The binder covered a largely hydrophobic surface on a PH domain-containing protein from Thermoactinomycetaceae, made up of several β-strands, their flanking loops and one side of a helix. The starting design, an 82-residue minibinder, laid a short strand between two target segments and set helices alongside it. All structures were computer models, and every effect on binding was predicted from their interfaces rather than measured.

Target sequence: MPYSDFIRVKRMEGELLLSQKRNRLGCTLTTRELIFQKPHTSYQVMLSDTLGILPFQLNPTGSMQRWDETGITSPFTQNYYRISASRIFIINRNGRFEREATDLLIPLSDRFIHHLQQHTDLVSIPTS

Starting binder sequence: NEEEEEEEEFELTISEIRIIRKKLKNLFKVDGDDPDDRRLLILIAIYVDFYLKNRDSGRPIFFSPKVIRLFKRLRRLIEESQ

Co-folded model of the target and the binder:
Amino acid sequence: MPYSDFIRVKRMEGELLLSQKRNRLGCTLTTRELIFQKPHTSYQVMLSDTLGILPFQLNPTGSMQRWDETGITSPFTQNYYRISASRIFIINRNGRFEREATDLLIPLSDRFIHHLQQHTDLVSIPTS
Amino acid sequence: NEEEEEEEEFELTISEIRIIRKKLKNLFKVDGDDPDDRRLLILIAIYVDFYLKNRDSGRPIFFSPKVIRLFKRLRRLIEESQ
Repeated sequence: MPYSDFIRVKRMEGELLLSQKRNRLGCTLTTRELIFQKPHTSYQVMLSDTLGILPFQLNPTGSMQRWDETGITSPFTQNYYRISASRIFIINRNGRFEREATDLLIPLSDRFIHHLQQHTDLVSIPTS
Repeated sequence: NEEEEEEEEFELTISEIRIIRKKLKNLFKVDGDDPDDRRLLILIAIYVDFYLKNRDSGRPIFFSPKVIRLFKRLRRLIEESQ
């Protein structure tokens, strides 16, 4: 099932920086793109279309709003981020589709965050 | 060749954020001529709101350079209007 469920992203731009696959979730960063994969659906976001990435805490009682269509949900203890983009591409068996002004809710590892900080033009602001 | 990412660009106080939100609301009432600028200002208001909700997370917040440039522009406009 996992081996046949991911939809391949044929045209990635930039150089591969990090690719992580765990718990039926794929997260890939290149110098130009963010790519998130779940069974049957892949999401491709150009970094130039990315407006912000913000920490997000799932609420156990209400976390399944409209985000479950474009996001990946998993155990509450993971570090989730809301990724806001002016557009994204959704890739499934029917093709590649553009969607405007979309947020993705994705758990990102500390290693992925570190690569965002070190290798992209996104401006990192610490919190505390 | 700009050192724009260096210093003040990363520090927004709660007071500054609240002023930016108030200014954005006023700008949308006064100026609606350019839909692209208006859309970007709305996105910044949404991001400022998210920043305020997430400032205690201990995890980094990321903004695009475009959003940061708009924050600087708004901060400058606020200072000049004082």

Each candidate was compared with the reference, meaning the best design up to that point, and all changes were made in the binder.

The first candidate combined R59->L and S64->N, in the loops on either side of the binder's strand. R59 had rested on target P55 and N79 and hydrogen-bonded to the backbone of target Y80, while S64 had paired with target L51. The pair was predicted to be neutral and was not kept. Leucine retained the packing but lost the Y80 bond, and asparagine added bonds to the backbone of target S48 and T50, so loss and gain may have cancelled.

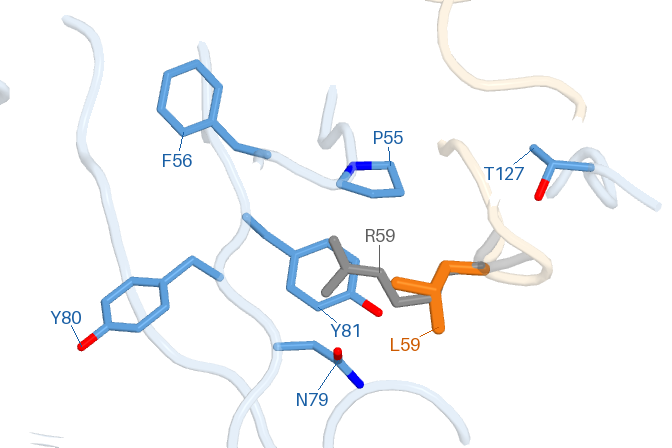
R59->L near target P55, N79 and Y80, with the old side chain gray, the new one orange and target residues blue. Dashes in these pictures mark polar contacts in a single prediction; the description keeps to bonds found in a majority of the models.

Next came Y51->R in the second helix and P65->K at the start of the third. Binder Y51 had only grazed target I125, and P65 had leaned on target D121. This candidate was predicted to bind better and became the reference. Arginine found no lasting partner, and lysine merely brushed target D121 and V123. A positive charge near the aspartate may have helped, as may new packing elsewhere on target L51, Y81 and T127, but the changed residues' own contacts did not explain the gain.

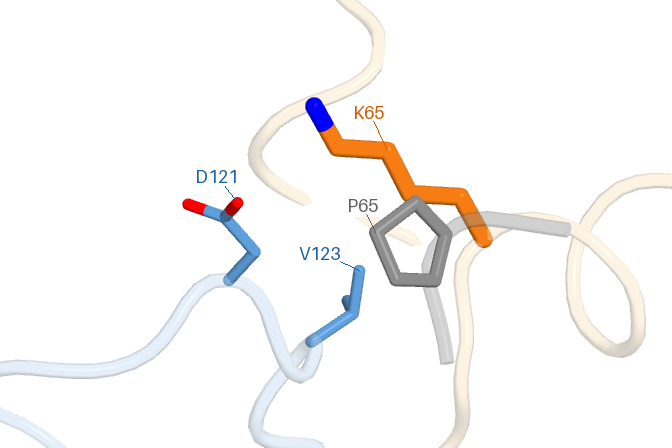
P65->K beside target D121 and V123.

L43->M, in the second helix, was tried with S64->I. Both original residues had touched target L51. The changes were predicted to be strongly deleterious, and the candidate could not be placed reliably on the target. With no contacts to read, the cause remained uncertain, though a β-branched isoleucine may have fitted poorly where the binder's strand ended.

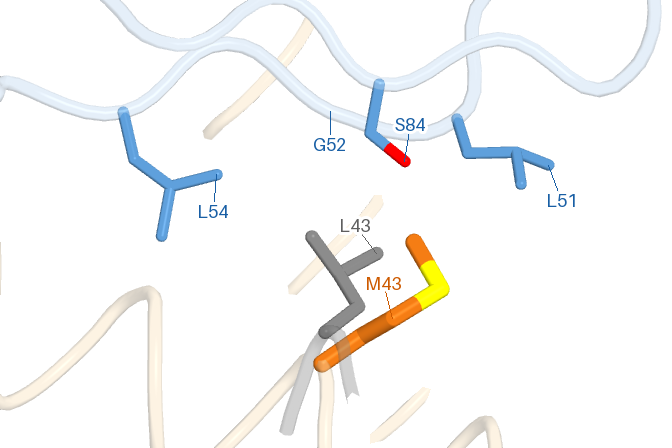
L43->M, overlaid on the reference, near target L51, L54 and S84.

Another candidate paired I46->F with S64->H. I46, in the second helix, had lain against target R82, and S64 had paired with target L51. Predicted binding was essentially unchanged, so the reference stood. Phenylalanine still met R82, while histidine kept the pairing, touched target S48 and T50 and bonded to the S48 backbone. Position 64 seemed to have room for larger polar residues, although their extra contacts brought no evident benefit.

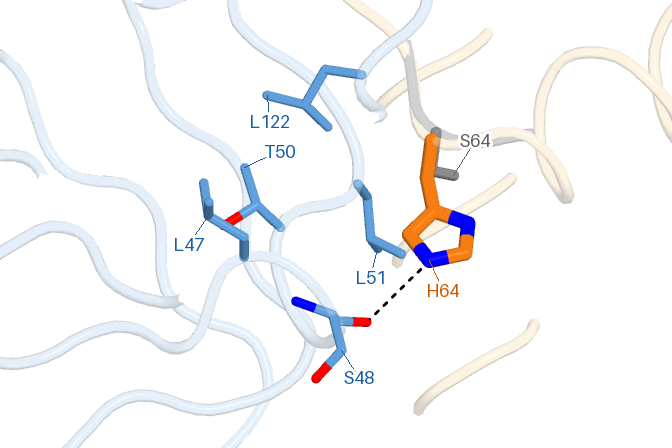
S64->H beside target S48, T50 and L51.

R55->D and F62->N followed. R55, in a loop, had scarcely reached target T127, whereas F62, on the strand, had nestled among target I53, I113, L116, Q117, L122 and S124. The candidate was predicted to bind worse and was dropped. Aspartate only skimmed target Q57. Asparagine preserved the backbone pairing with I53 but packed against just L116 and L122. A small polar side chain in a mostly hydrophobic pocket was the likelier cause.

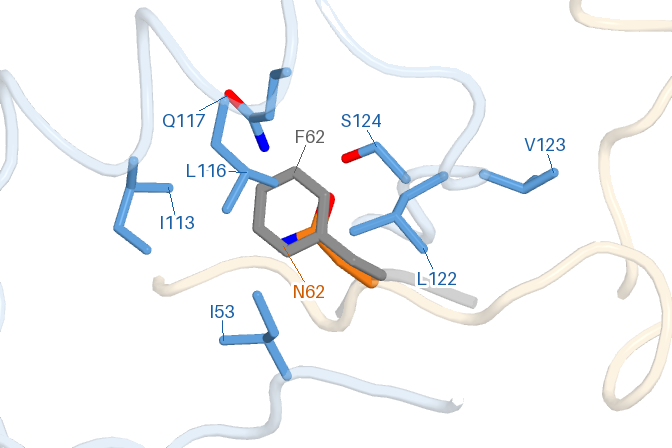
F62->N among target I53, I113, L116 and L122.

P60->T and I61->V altered the entry to the strand. P60 had sat on target I113, and I61 had covered target L54, P55 and T127 while pairing with target I125. The predicted effect was neutral, and the candidate was not adopted. Threonine touched target Q117 and S124 instead. Valine lost T127 but kept the rest, suggesting that a smaller strand-favoring residue was enough here.

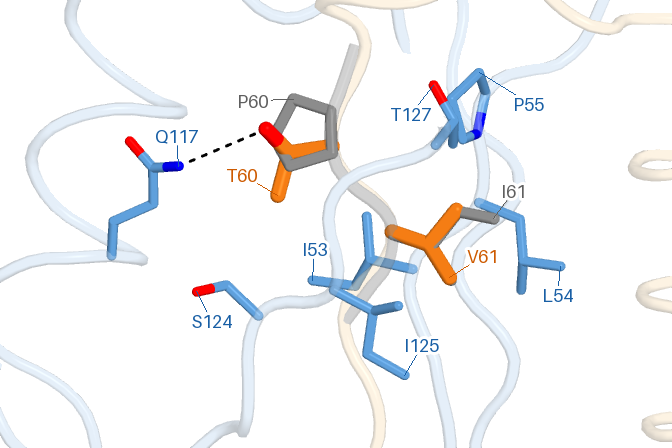
P60->T and I61->V near target L54, P55, Q117 and S124.

F63->A was combined with K65->W. F63, on the strand, had packed against target L54 and I125, while K65 had lain at the fringe of target D121 and V123. Together they were predicted to weaken binding and were discarded. Alanine kept only the backbone pairing with V123, and tryptophan settled against that same valine. The new ring probably could not make up for the hydrophobic surface left uncovered, though losing the lysine's charge may also have mattered.

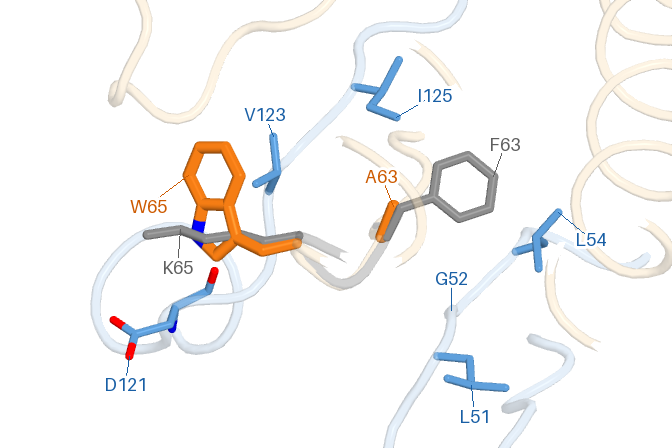
F63->A and K65->W near target L54, V123 and I125.

I61->V returned alongside R39->Y. I61 had contacted target L54, P55 and T127. R39, in the second helix, had touched target L51 and A101, bonded to the A101 backbone and formed a salt bridge with target D103. The changes were predicted to be beneficial, and both entered the reference. Tyrosine gave up those polar links and lay across target L51, S86 and A101, while nearby binder I42 gained target A101 and T102. Valine again lost T127. Since it had appeared in a neutral pair, better packing around the tyrosine was the more plausible source, though neither change was tested alone.

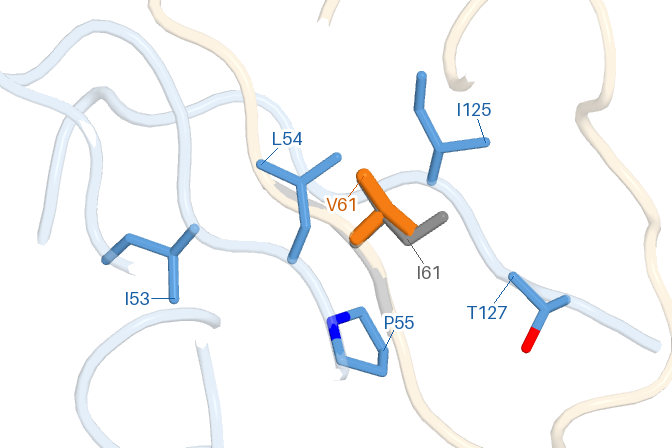
I61->V beside target L54, P55 and T127.

The next candidate carried R59->M and I68->V. R59 had rested on target P55 and N79, and I68, in the third helix, on target V123. It was predicted to bind worse, leaving the reference in place. Methionine kept the packing and added target Y81, and valine still reached V123, but binder I42 lost target A101 and T102. These contacts gave no clear explanation, although a shorter residue at 68 may have supported the interface less well.

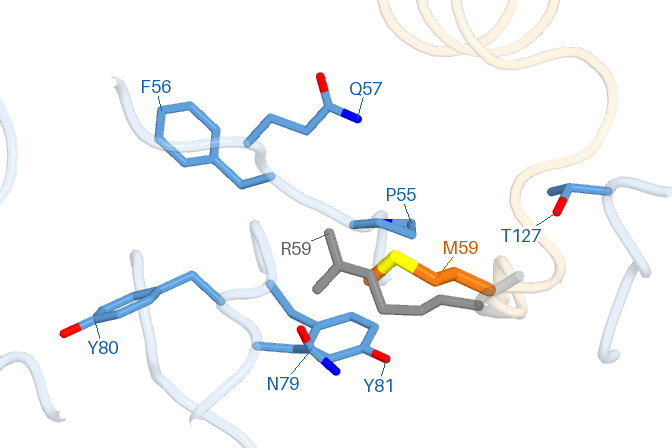
R59->M near target P55, N79 and Y81.

D36->S and I46->L were then made together. D36, in the loop before the second helix, had sat close to the likewise negative target E100, and I46 now lay on target L51 and L54. This pair was predicted to strengthen binding and was carried forward. Serine hardly touched E100, binder R38 now packed against that glutamate, and leucine covered target L51 and S84. Relief of charge repulsion was a plausible reason, but leucine's fit and its greater preference for helices could also have contributed.

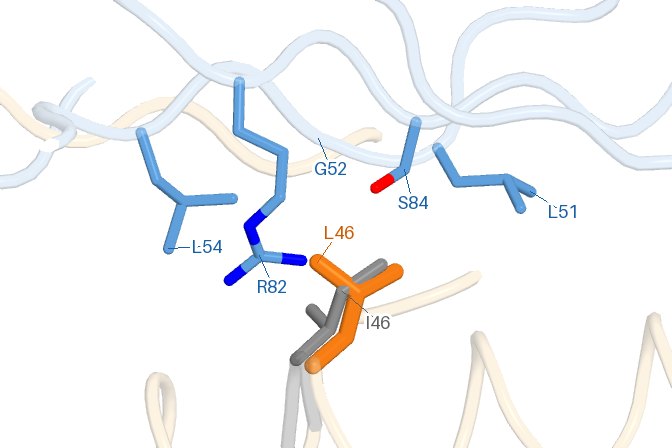
I46->L near target L51, L54 and S84.

L46->N was paired with F62->L. L46 had covered target L51 and S84, and F62 had filled the pocket between the target's strands and helix. The prediction was deleterious, and neither change was kept. Asparagine touched only target R82, while leucine stayed in the pocket but fell short of target I113 and Q117. Hydrophobic packing thinned at both sites, so either could have been responsible.

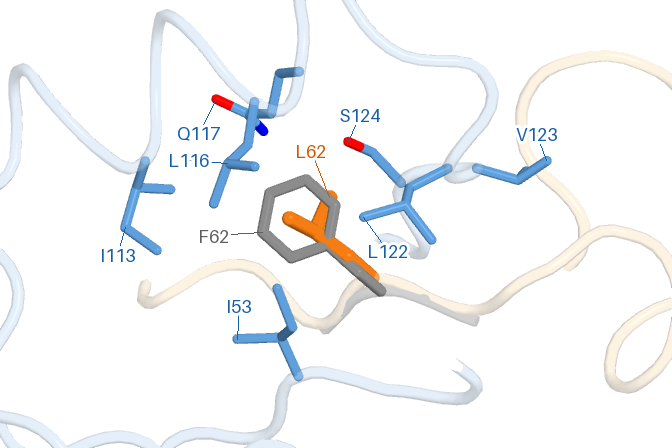
F62->L among target I53, I113, L116 and Q117.

R59->N came with I68->S. In this reference R59 had packed on target P55, N79 and Y81 and bonded to the target Y80 backbone, while I68 had met target V123. The candidate was predicted to bind far worse and was set aside. Asparagine lost N79 and Y80, and serine still touched V123 but offered it little nonpolar surface. Both replacements were shorter and lacked the originals' hydrocarbon length, which probably loosened the packing at both ends of the strand.

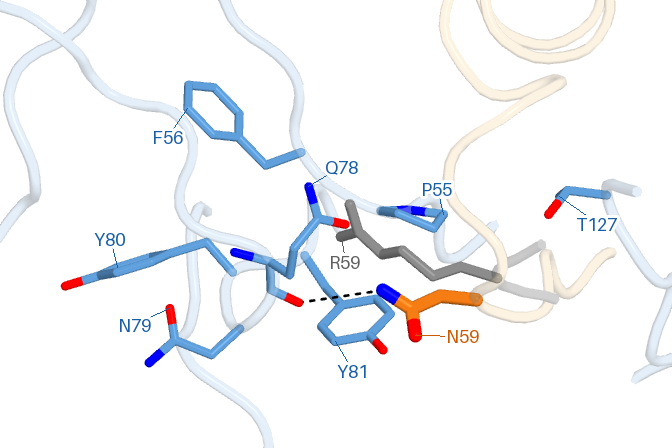
R59->N near target P55, N79, Y80 and Y81.

R59->L was tried again, now with V61->Y. R59 had spanned target P55 and N79 through Y81, and V61 had covered target L54 and P55. No real change in binding was predicted, and the reference was retained. Leucine held P55 and N79 but lost the other side-chain contacts and its backbone bond to target T127, while tyrosine reached T127. A second neutral result with leucine suggested that nonpolar packing could do much of the arginine's work.

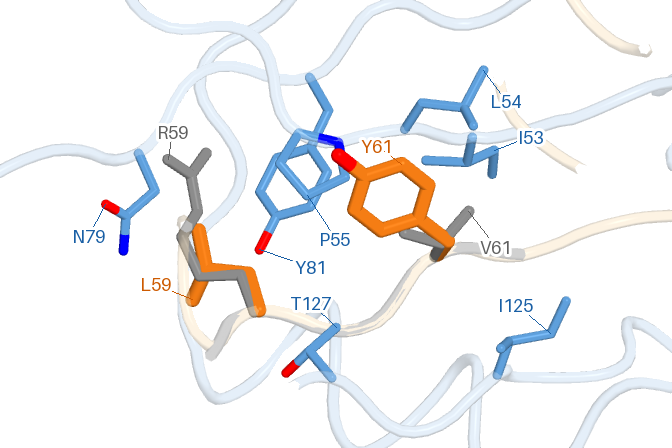
R59->L and V61->Y near target L54, P55, N79 and T127.

F63->I and K65->N replaced residues that had packed on target I125 and V123, respectively. They were predicted to weaken binding greatly and were not adopted. Isoleucine kept the backbone pairing but lost I125, and asparagine traded V123 for a bond to the target D121 backbone. As with alanine, the ring at 63 appeared hard to replace, but both of those candidates had also removed K65.

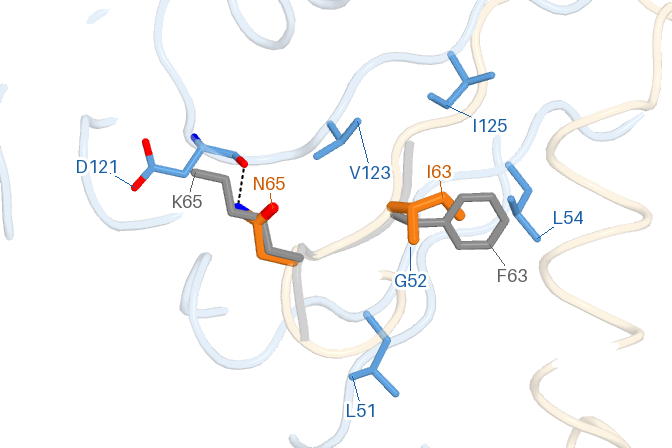
F63->I and K65->N near target D121, V123 and I125.

R59->D was combined with F62->L. R59 had lain along target P55, N79 and Y81, and F62 had reached across its pocket to target I113 and Q117. Predicted binding was much worse, and the reference stayed. Aspartate kept only P55 and the backbone bond to target T127, while leucine again missed I113 and Q117. The drop exceeded that of the earlier F62->L candidate, hinting that a short, acidic residue suited position 59 poorly.

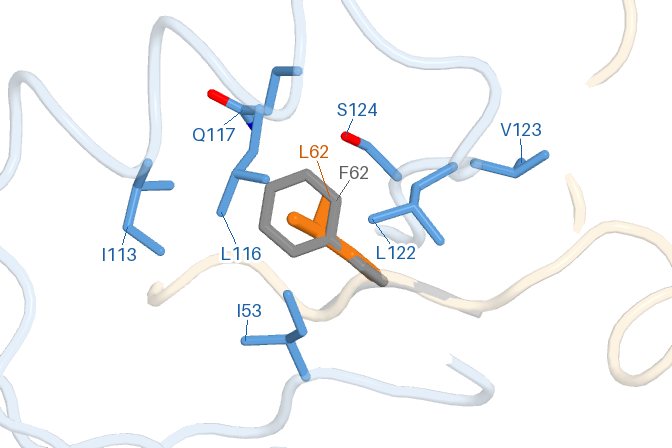
F62->L near target I113, L116, Q117 and L122.

L46->H was also tried with F62->L. L46 had rested on target L51 and S84, and F62 in the pocket lined by target I113, L116 and Q117. The combination was predicted to be deleterious and was dropped. Histidine touched only target R82, and leucine lost all contact with the target helix. Because histidine behaved much like asparagine, the shared loss of the phenyl ring was a likely factor, though polarity at 46 may have hurt too.

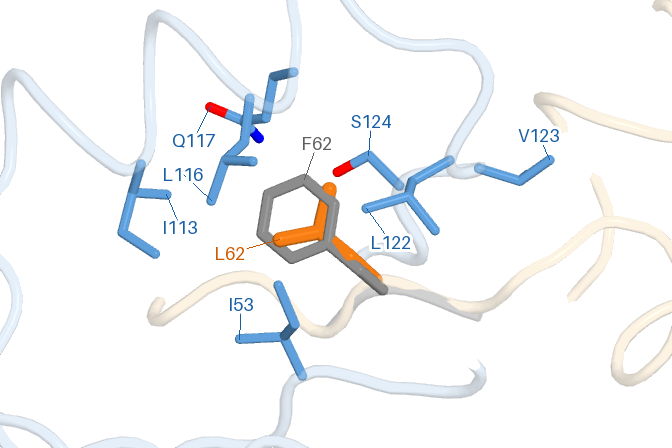
F62->L among target I53, L116, L122 and S124.

The best design overall was the reference formed by adding D36->S and I46->L to the earlier R39->Y, Y51->R, I61->V and P65->K. It was predicted to bind far better than the start, with a confidently modelled interface.

Final binder sequence: NEEEEEEEEFELTISEIRIIRKKLKNLFKVDGDDPSDRYLLILIALYVDFRLKNRDSGRPVFFSKKVIRLFKRLRRLIEESQ

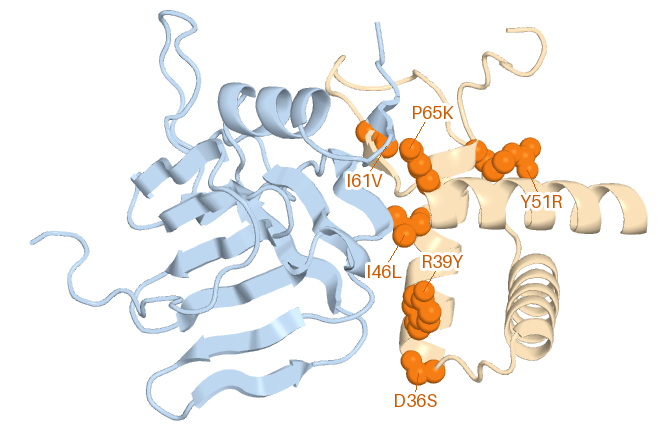
The final complex, with the target pale blue, the binder pale orange and side chains that differ from the start as orange spheres.

Although changes always came in pairs, the predictions favored a consistent pattern. Binder residues 61 to 64 formed the core, pairing through their backbone with target L51, I53, V123 and I125. This target preferred phenylalanine at 62, reaching its I113, L116 and Q117, and at 63, over its I125. Position 61 accepted several hydrophobic sizes, and 64 accepted serine, asparagine or histidine. Arginine or leucine at 59 and isoleucine at 68 suited the flanks, and lysine at 65 was part of a favored pair. Along the second helix, the predictions favored tyrosine at 39 and leucine at 46 over target L51, with an uncharged residue at 36 near target E100. They argued against smaller side chains at 62, 63 or 68, short polar or acidic ones at 59, polar ones at 46, and methionine at 43 together with isoleucine at 64.